# Redesigning a minibinder for a VCBS repeat-containing protein

The target is a VCBS repeat-containing protein from Rhodobacterales.

Target sequence: MRLLPILALASLPLGLATAAKAQTPPDAPPALTALLDYHGTACSIQGGTLTTPPQAISTANLNGDGQTDYILDSSKLVCSTRPAMFCAADTGCEISLFVGTGQHTLIVKDWSLRDAGPVQHLVATIDGDLLNSPVDITSHMVWDDVAAGLKLVPAEN

Starting binder: MLSRKEIIEELIEVLEEVVEAGGKLESIRTAFLVIDAILAENDDDFVKEQLKKFGIVDEEGYIDFAYFSSMSDEKSAKIFSKAAEHLKKLIA

Here is the predicted structure of the unmutated complex.
């Protein structure tokens, strides 16, 4: 039991994974599929079924390398027994970026993509408590391939 | 069906695995599946209240899967270490 989690044995992975069906793009990176499987497993532990609407997965051009990038908005995932499962009540909801082999997760209250010439920038509102700020902060961020993460861009006039 | 002490002993092991992995988000995600399974089979409000003190369980008694997602590895490891130490004191 302790060497093999009860979850792994009890879930009979092929049968329980049917809830995360054909909503995943055919060229989705393995890390995106793995995260969806994780969310589906988390939803199923107490009897839920996870639905992945098409709106949960966005395509993007975050680094300009000609490969499609992906954003999973976990606030759009629907667990039948645990609404808002991937949201922290006063803080925001999880989004995950998939850029090549890079992956980055953050908690946001709101997000969008802004065209910035050769690439898109992520614009996100982050709860002030996460940034030690008395107010929420809307940040403009660009993907950094070397860091495999986001960095701030200067505000534009 | 585990006793309260046995539940706490299993949780300590899972929490310490996160600390040993340096608080990495992937290790936390794995730990949360195991913790959620333990609590689903061994529902104990007292244990849930203890985990709530550290953000692992939310106000409704469920695993708070999102709480650690924007947190640094070091900060997460400290919280999990404090949670493990707290639970150890309960069964000492």
């Amino acid at each position: 039991m302790r060497l093999l989690p009860i979850l792994a044995l009890a879930s009979l992975p092929l049968g329980l994974a049917t809830a995360a069906k054909a909503q995943t793009p055919p060229d989705a990176p393995p890390a995106l599929t793995a995260l969806l499987d994780y969310h589906g497993t988390a939803c199923s532990i107490q009897g839920g079924t996870l639905t992945t609407p098409p709106q949960a997965i966005s395509t993007a051009n975050l680094n300009g390398d000609g490969q499609t990038d992906y954003i999973l908005d976990s606030s759009k995932l629907v667990c039948s027994t645990r609404p808002a499962m991937f949201c922290a009540a006063d803080t925001g909801c999880e989004i995950s970026l998939f850029v090549g082999t890079g992956q980055h997760t953050l908690i946001v209250k709101d997000w969008s993509l802004r065209d910035a010439g050769p690439v898109q920038h992520l614009v996100a509102t982050i709860d002030g408590d996460l940034l030690n700020s008395p107010v929420d902060i809307t940040s403009h961020m660009v993907w950094d391939d070397v860091a495999a993460g986001l960095k701030l861009v200067p505000a534009e006039n | 069906m585990l006793s309260r002490k046995e539940i706490i002993e299993e949780l300590i092991e899972v929490l310490e695995e996160v600390v040993e992995a340096g608080g990495k988000l992937e290790s936390i995600r794995t730990a949360f599946l195991v913790i959620d399974a333990i609590l689903a089979e061994n529902d104990d409000d007292f244990v849930k209240e203890q985990l709530k003190k550290f953000g692992i369980v939310d106000e409704e008694g469920y695993i708070d899967f999102a709480y650690f997602s924007s947190m640094s590895d070091e900060k997460s490891a400290k919280i999990f270490s404090k949670a493990a130490e707290h639970l150890k004191k309960l069964i000492a």

Every structure and outcome here is computed, not measured in an experiment.

1. Should we worry about what the binder substitutions E13→S and F65→I do to binding? Yes, it is predicted to worsen sharply. E13, in helix 1, has no lasting contact with the target, while F65, in helix 4, rests against target Y38, A42 and M85. The mutant cannot be placed reliably on the target. Isoleucine may fill the ring's space poorly, though a contribution from E13→S cannot be excluded.

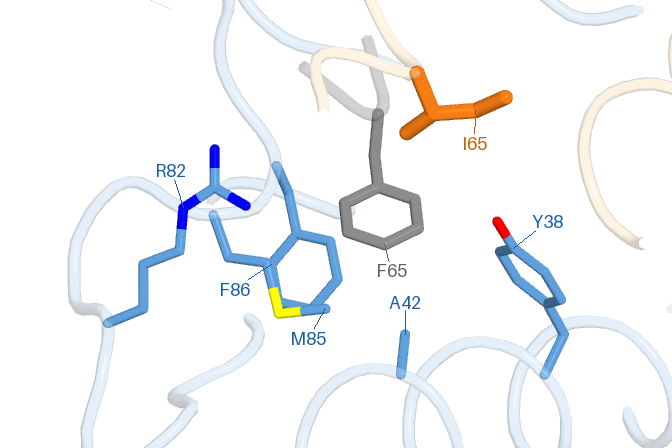
F65→I near target Y38, A42 and M85, with the old side chain in gray, the new one in orange and target residues in blue. The close-ups each come from a single predicted structure, whose polar contacts are dashed; the discussion ignores those that don't recur across predictions.

2. Which direction does binding move with E26→H and A66→D? Steeply downward in the prediction, with no convincing bound arrangement. E26, in binder helix 2, only grazes target Q103, whereas A66, in helix 4, nestles against target F86 and C87. Burying a charged aspartate beside those nonpolar residues could be costly, but the substitutions are not tested separately.

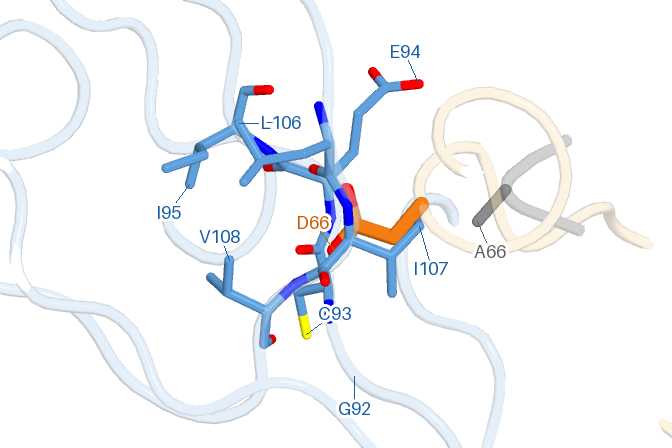
A66→D overlaid on the earlier design's pose, near target C93, E94 and I107.

3. Do E26→Q and I63→L improve affinity for the target? No, predicted affinity drops a long way. E26 starts with just its light touch on target Q103, and I63, in a binder loop, hydrogen-bonds through its backbone to target R82. Leucine has the same backbone groups and the mutant's placement is uncertain, so the contacts do not explain this loss.

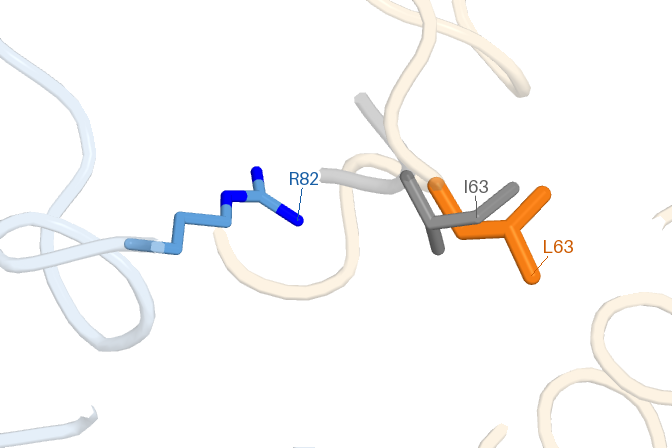
I63→L beside target R82.

4. Is the F32→N mutant a stronger or a weaker binder than the best design so far? A much weaker one, as modelled, with no dependable position on the target. F32, in binder helix 2, merely brushes target Y38, which seems too little to account for the result. In this sequence, the ring may help support the helix or its neighbors in a way that small, polar asparagine cannot.

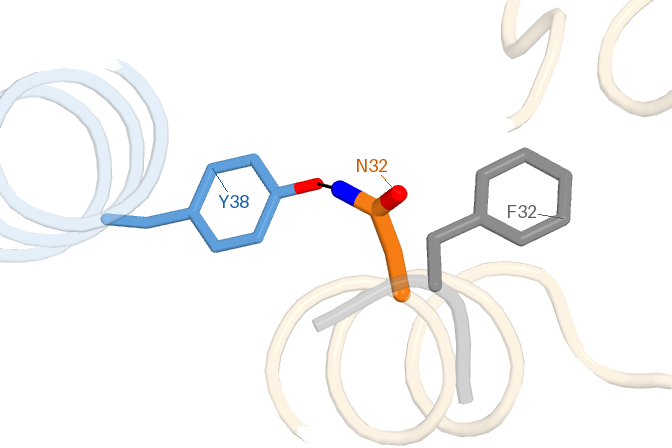
F32→N beside target Y38.

5. What do E26→V, A40→F and S70→R do to affinity? They lower it greatly in the prediction, leaving the complex poorly defined. Beforehand, E26 skims target Q103, A40 in helix 2 sits against target Q46, and S70 in helix 4 touches target I107 and hydrogen-bonds to its backbone. Replacing small interface residues with bulky ones may crowd the surface, though no single substitution can be blamed.

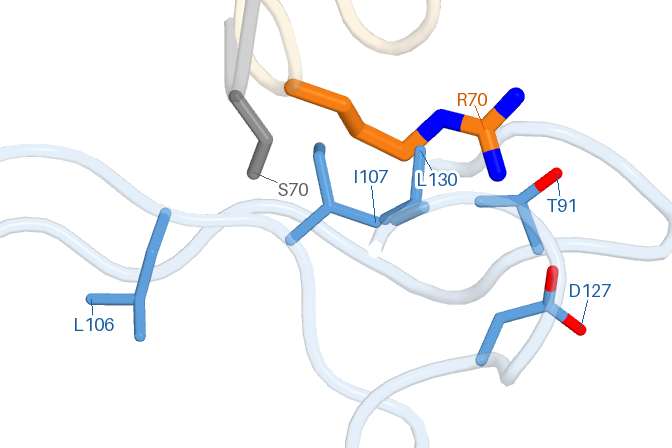
S70→R overlaid on the earlier design's pose, near target I107, D127 and L130.

6. Is V14→I any cause for concern? No, it seems to leave predicted binding alone. Neither valine nor isoleucine at this helix 1 position keeps contact with the target, and the binder presumably accommodates the extra carbon easily. The starting sequence remains the best design so far.

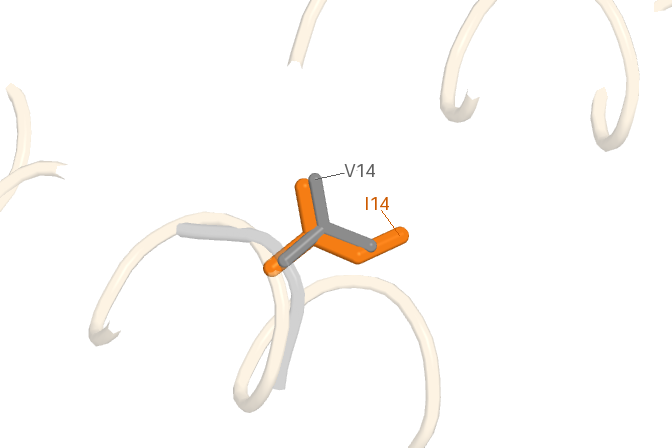
V14→I, with no target residue close enough to be drawn.

7. Which way does binding go with L25→K, A40→G and F65→L? Far downward, by the computation, and the mutant finds no clear seat on the target. Originally, L25 in helix 2 leans on target T105, A40 on target Q46, and F65 on target Y38, A42 and M85. Lysine adds charge at a packing contact, glycine tends to loosen helices, and leucine lacks the flat ring. Any of these could contribute.

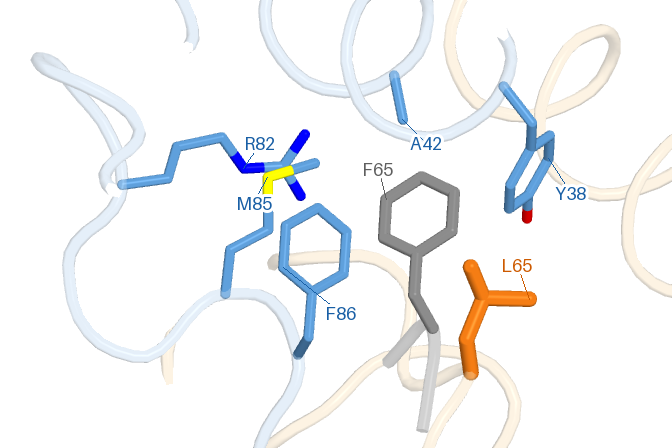
F65→L overlaid on the earlier design's pose, near target Y38, A42 and M85.

8. Does affinity improve with F32→Y and A40→Y? No, it is expected to fall heavily. Both positions lie in binder helix 2, where F32 grazes target Y38 and A40 lies against target Q46. The mutant gives no trustworthy complex to inspect. Like the earlier A40→F mutant, it hints that position 40 has little room for a ring, although both carry other substitutions.

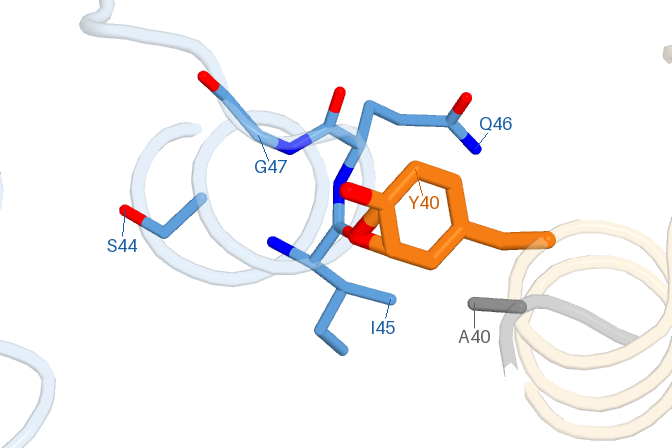
A40→Y near target S44, I45, Q46 and G47.

9. Which better describes the D36→W mutant, a stronger binder or a weaker one? A far weaker one, according to the prediction. D36, in binder helix 2, presses on target I45 and hydrogen-bonds to target Q46. Tryptophan lies against both and bonds to the I45 backbone instead, while binder Y62 loses its contact with Q46. The compact aspartate probably supports a polar arrangement around Q46 that the large ring disrupts.

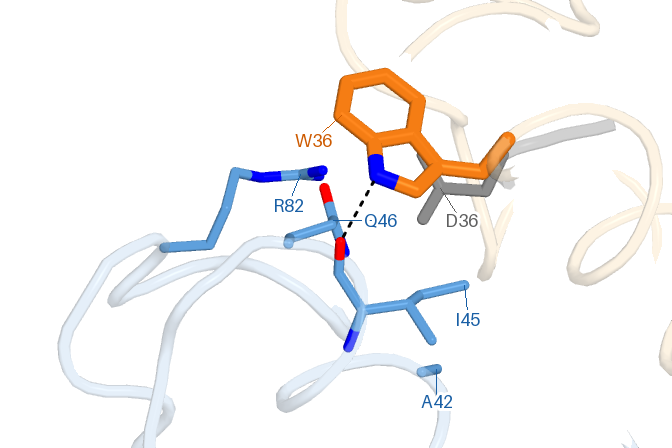
D36→W near target A42, I45, Q46 and R82.

10. What happens to affinity with V14→I, D64→N and S69→I? It is predicted to rise, and all three are carried forward. Position 14 stays off the interface, and loop residue 64 gives up a faint contact with target A88. In helix 4, S69 touches target E94 and I107 and hydrogen-bonds to E94. Isoleucine forfeits that bond but spreads across target E94, T105, L106 and I107. Elsewhere, binder L25 leaves target T105, I63 loses its bond to target R82, and F65 comes away from target Y38. Broader nonpolar packing on the target's strands plausibly outweighs these losses, though S69→I is never tested alone.

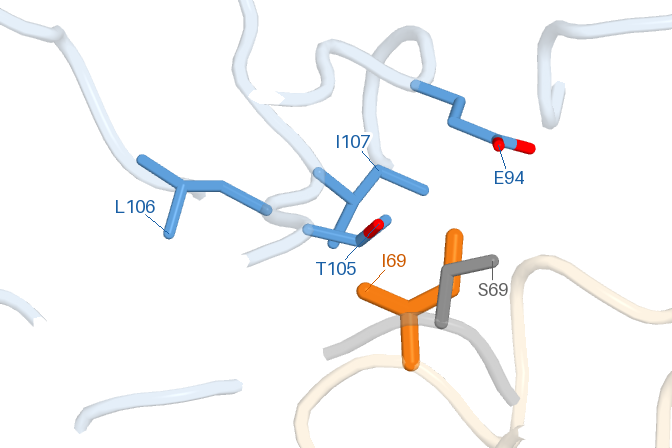
S69→I near target E94, T105, L106 and I107.

11. Should R29→Y and A37→V worry us? Yes, modelled binding is much worse than for the best design so far, and the binder's position becomes uncertain. R29, in helix 2, lies along target L35 and Y38, makes a backbone hydrogen bond with Y38 and forms a salt bridge with target E94. A37, in the same helix, meets target I45. Tyrosine cannot replace the positive charge, a likely cause, but valine's added bulk may also matter.

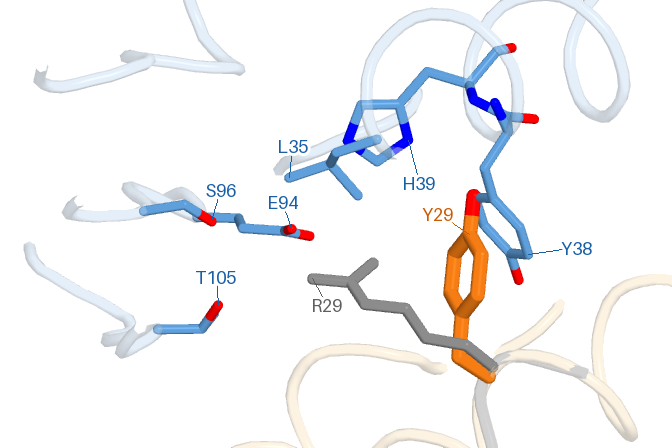
R29→Y overlaid on the earlier design's pose, near target L35, Y38 and E94.

12. In which direction does A40→V move binding? Upward in the prediction, making this the best design so far. By now, A40 in helix 2 only grazes target I45, and valine reaches lightly to both target I45 and Q46. A modest nonpolar extension may fill a gap too tight for the rings tried earlier, though those mutants differ elsewhere too.

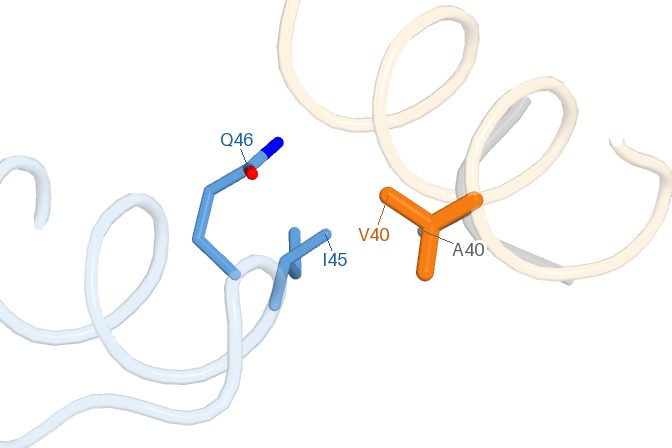
A40→V beside target I45 and Q46.

13. Would D36→A, I69→S and S70→N improve affinity? No, computed affinity drops. Alanine at 36 loses the hydrogen bond to target Q46 and scarcely reaches target I45. Serine at 69 regains its bond to target E94 but lets go of target T105 and L106. Asparagine at 70 keeps target L130 and adds target L106 and I107. Elsewhere, binder D58 and I63 engage target R82 and F65 returns to target Y38, while R29 loses target L35 and A37 loses target I45. The gains apparently fail to offset the losses, perhaps chiefly those at 36 and 69, and none of the substitutions is kept.

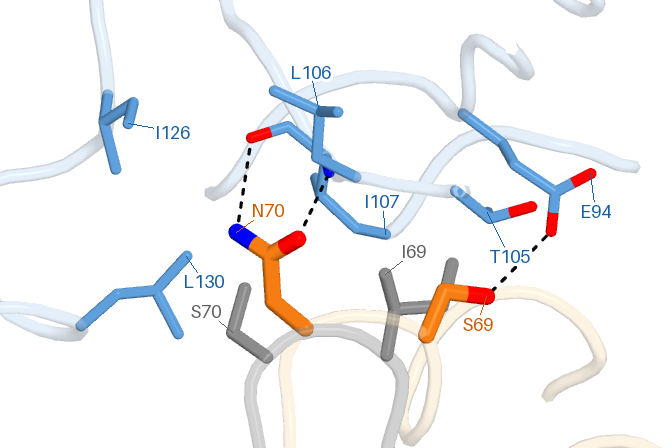
I69→S and S70→N near target E94, T105, L106, I107 and L130.

14. Do R29→D and Y62→L make a stronger binder or a weaker one? A much weaker one is predicted, with no reliable bound structure. Aspartate puts a negative charge where R29 pairs with target E94, and is probably too short to cover target L35 and Y38. Leucine removes the loop's ring, which rests on target Q46 and R82. Charge repulsion is a reasonable suspect, although its effect is not isolated.

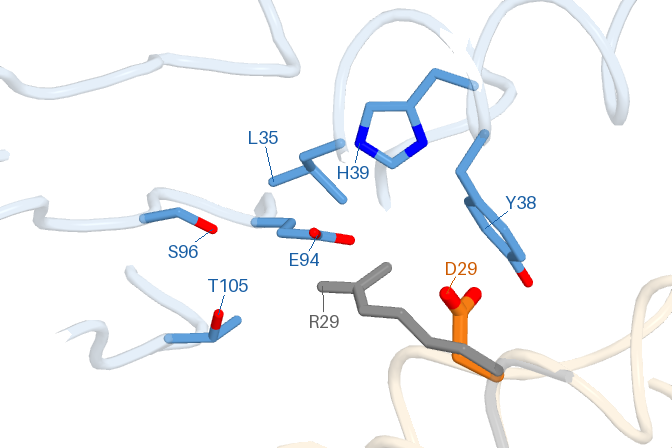
R29→D overlaid on the earlier design's pose, near target L35, Y38 and E94.

15. What do F32→N and F65→M do to affinity? They raise it in the prediction, and both are kept. N32 brushes target Y38 just as F32 does. Position 65 trades a faint contact with target E94 for one with Y38, and binder A66 settles against target I107. Flexible methionine may let helix 4 sit more comfortably, but these small shifts do not fully explain the gain. F32→N alone badly hurts the starting design's predicted binding, so its effect appears to depend on the surrounding sequence.

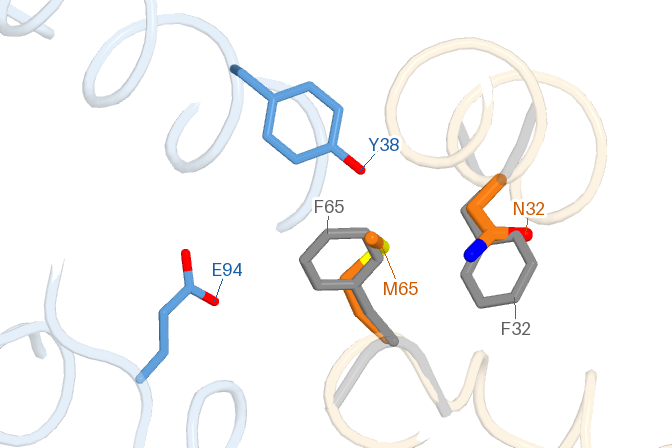
F32→N and F65→M near target Y38 and E94.

This last mutant is the best design overall and is predicted to bind far better than the start. It carries V14→I, F32→N, A40→V, D64→N, F65→M and S69→I.

Final binder: MLSRKEIIEELIEILEEVVEAGGKLESIRTANLVIDAILVENDDDFVKEQLKKFGIVDEEGYINMAYFISMSDEKSAKIFSKAAEHLKKLIA

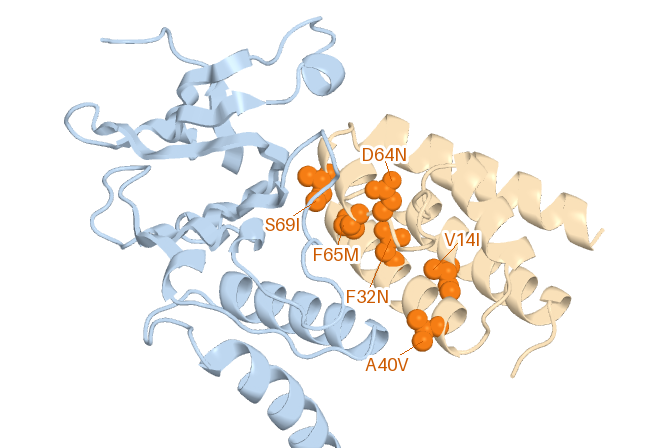
The whole final complex, with the target in pale blue, the binder in pale orange and side chains that differ from the start as orange spheres.

The predictions favor a binder that grips this target with helices 2 and 4. In helix 2, that means a long, positive side chain at 29 for target E94 and Y38, a compact hydrogen-bond acceptor at 36 for target Q46, and a modest nonpolar residue at 40 for target I45. Binder L33, never varied, covers target Y38, T41, A42 and I45, while loop residue Y62 rests on target Q46 and R82.

In helix 4, the favored design has a branched hydrophobic residue at 69 across target E94 and T105 to I107, a flexible methionine at 65, and small residues at 66 and 70 against target I107 and L130, respectively.

The predictions disfavor tryptophan at 36. Less certainly, because these substitutions come in combinations, they also argue against losing the positive charge at 29, rings or glycine at 40, isoleucine or leucine at 65, aspartate at 66 and arginine at 70.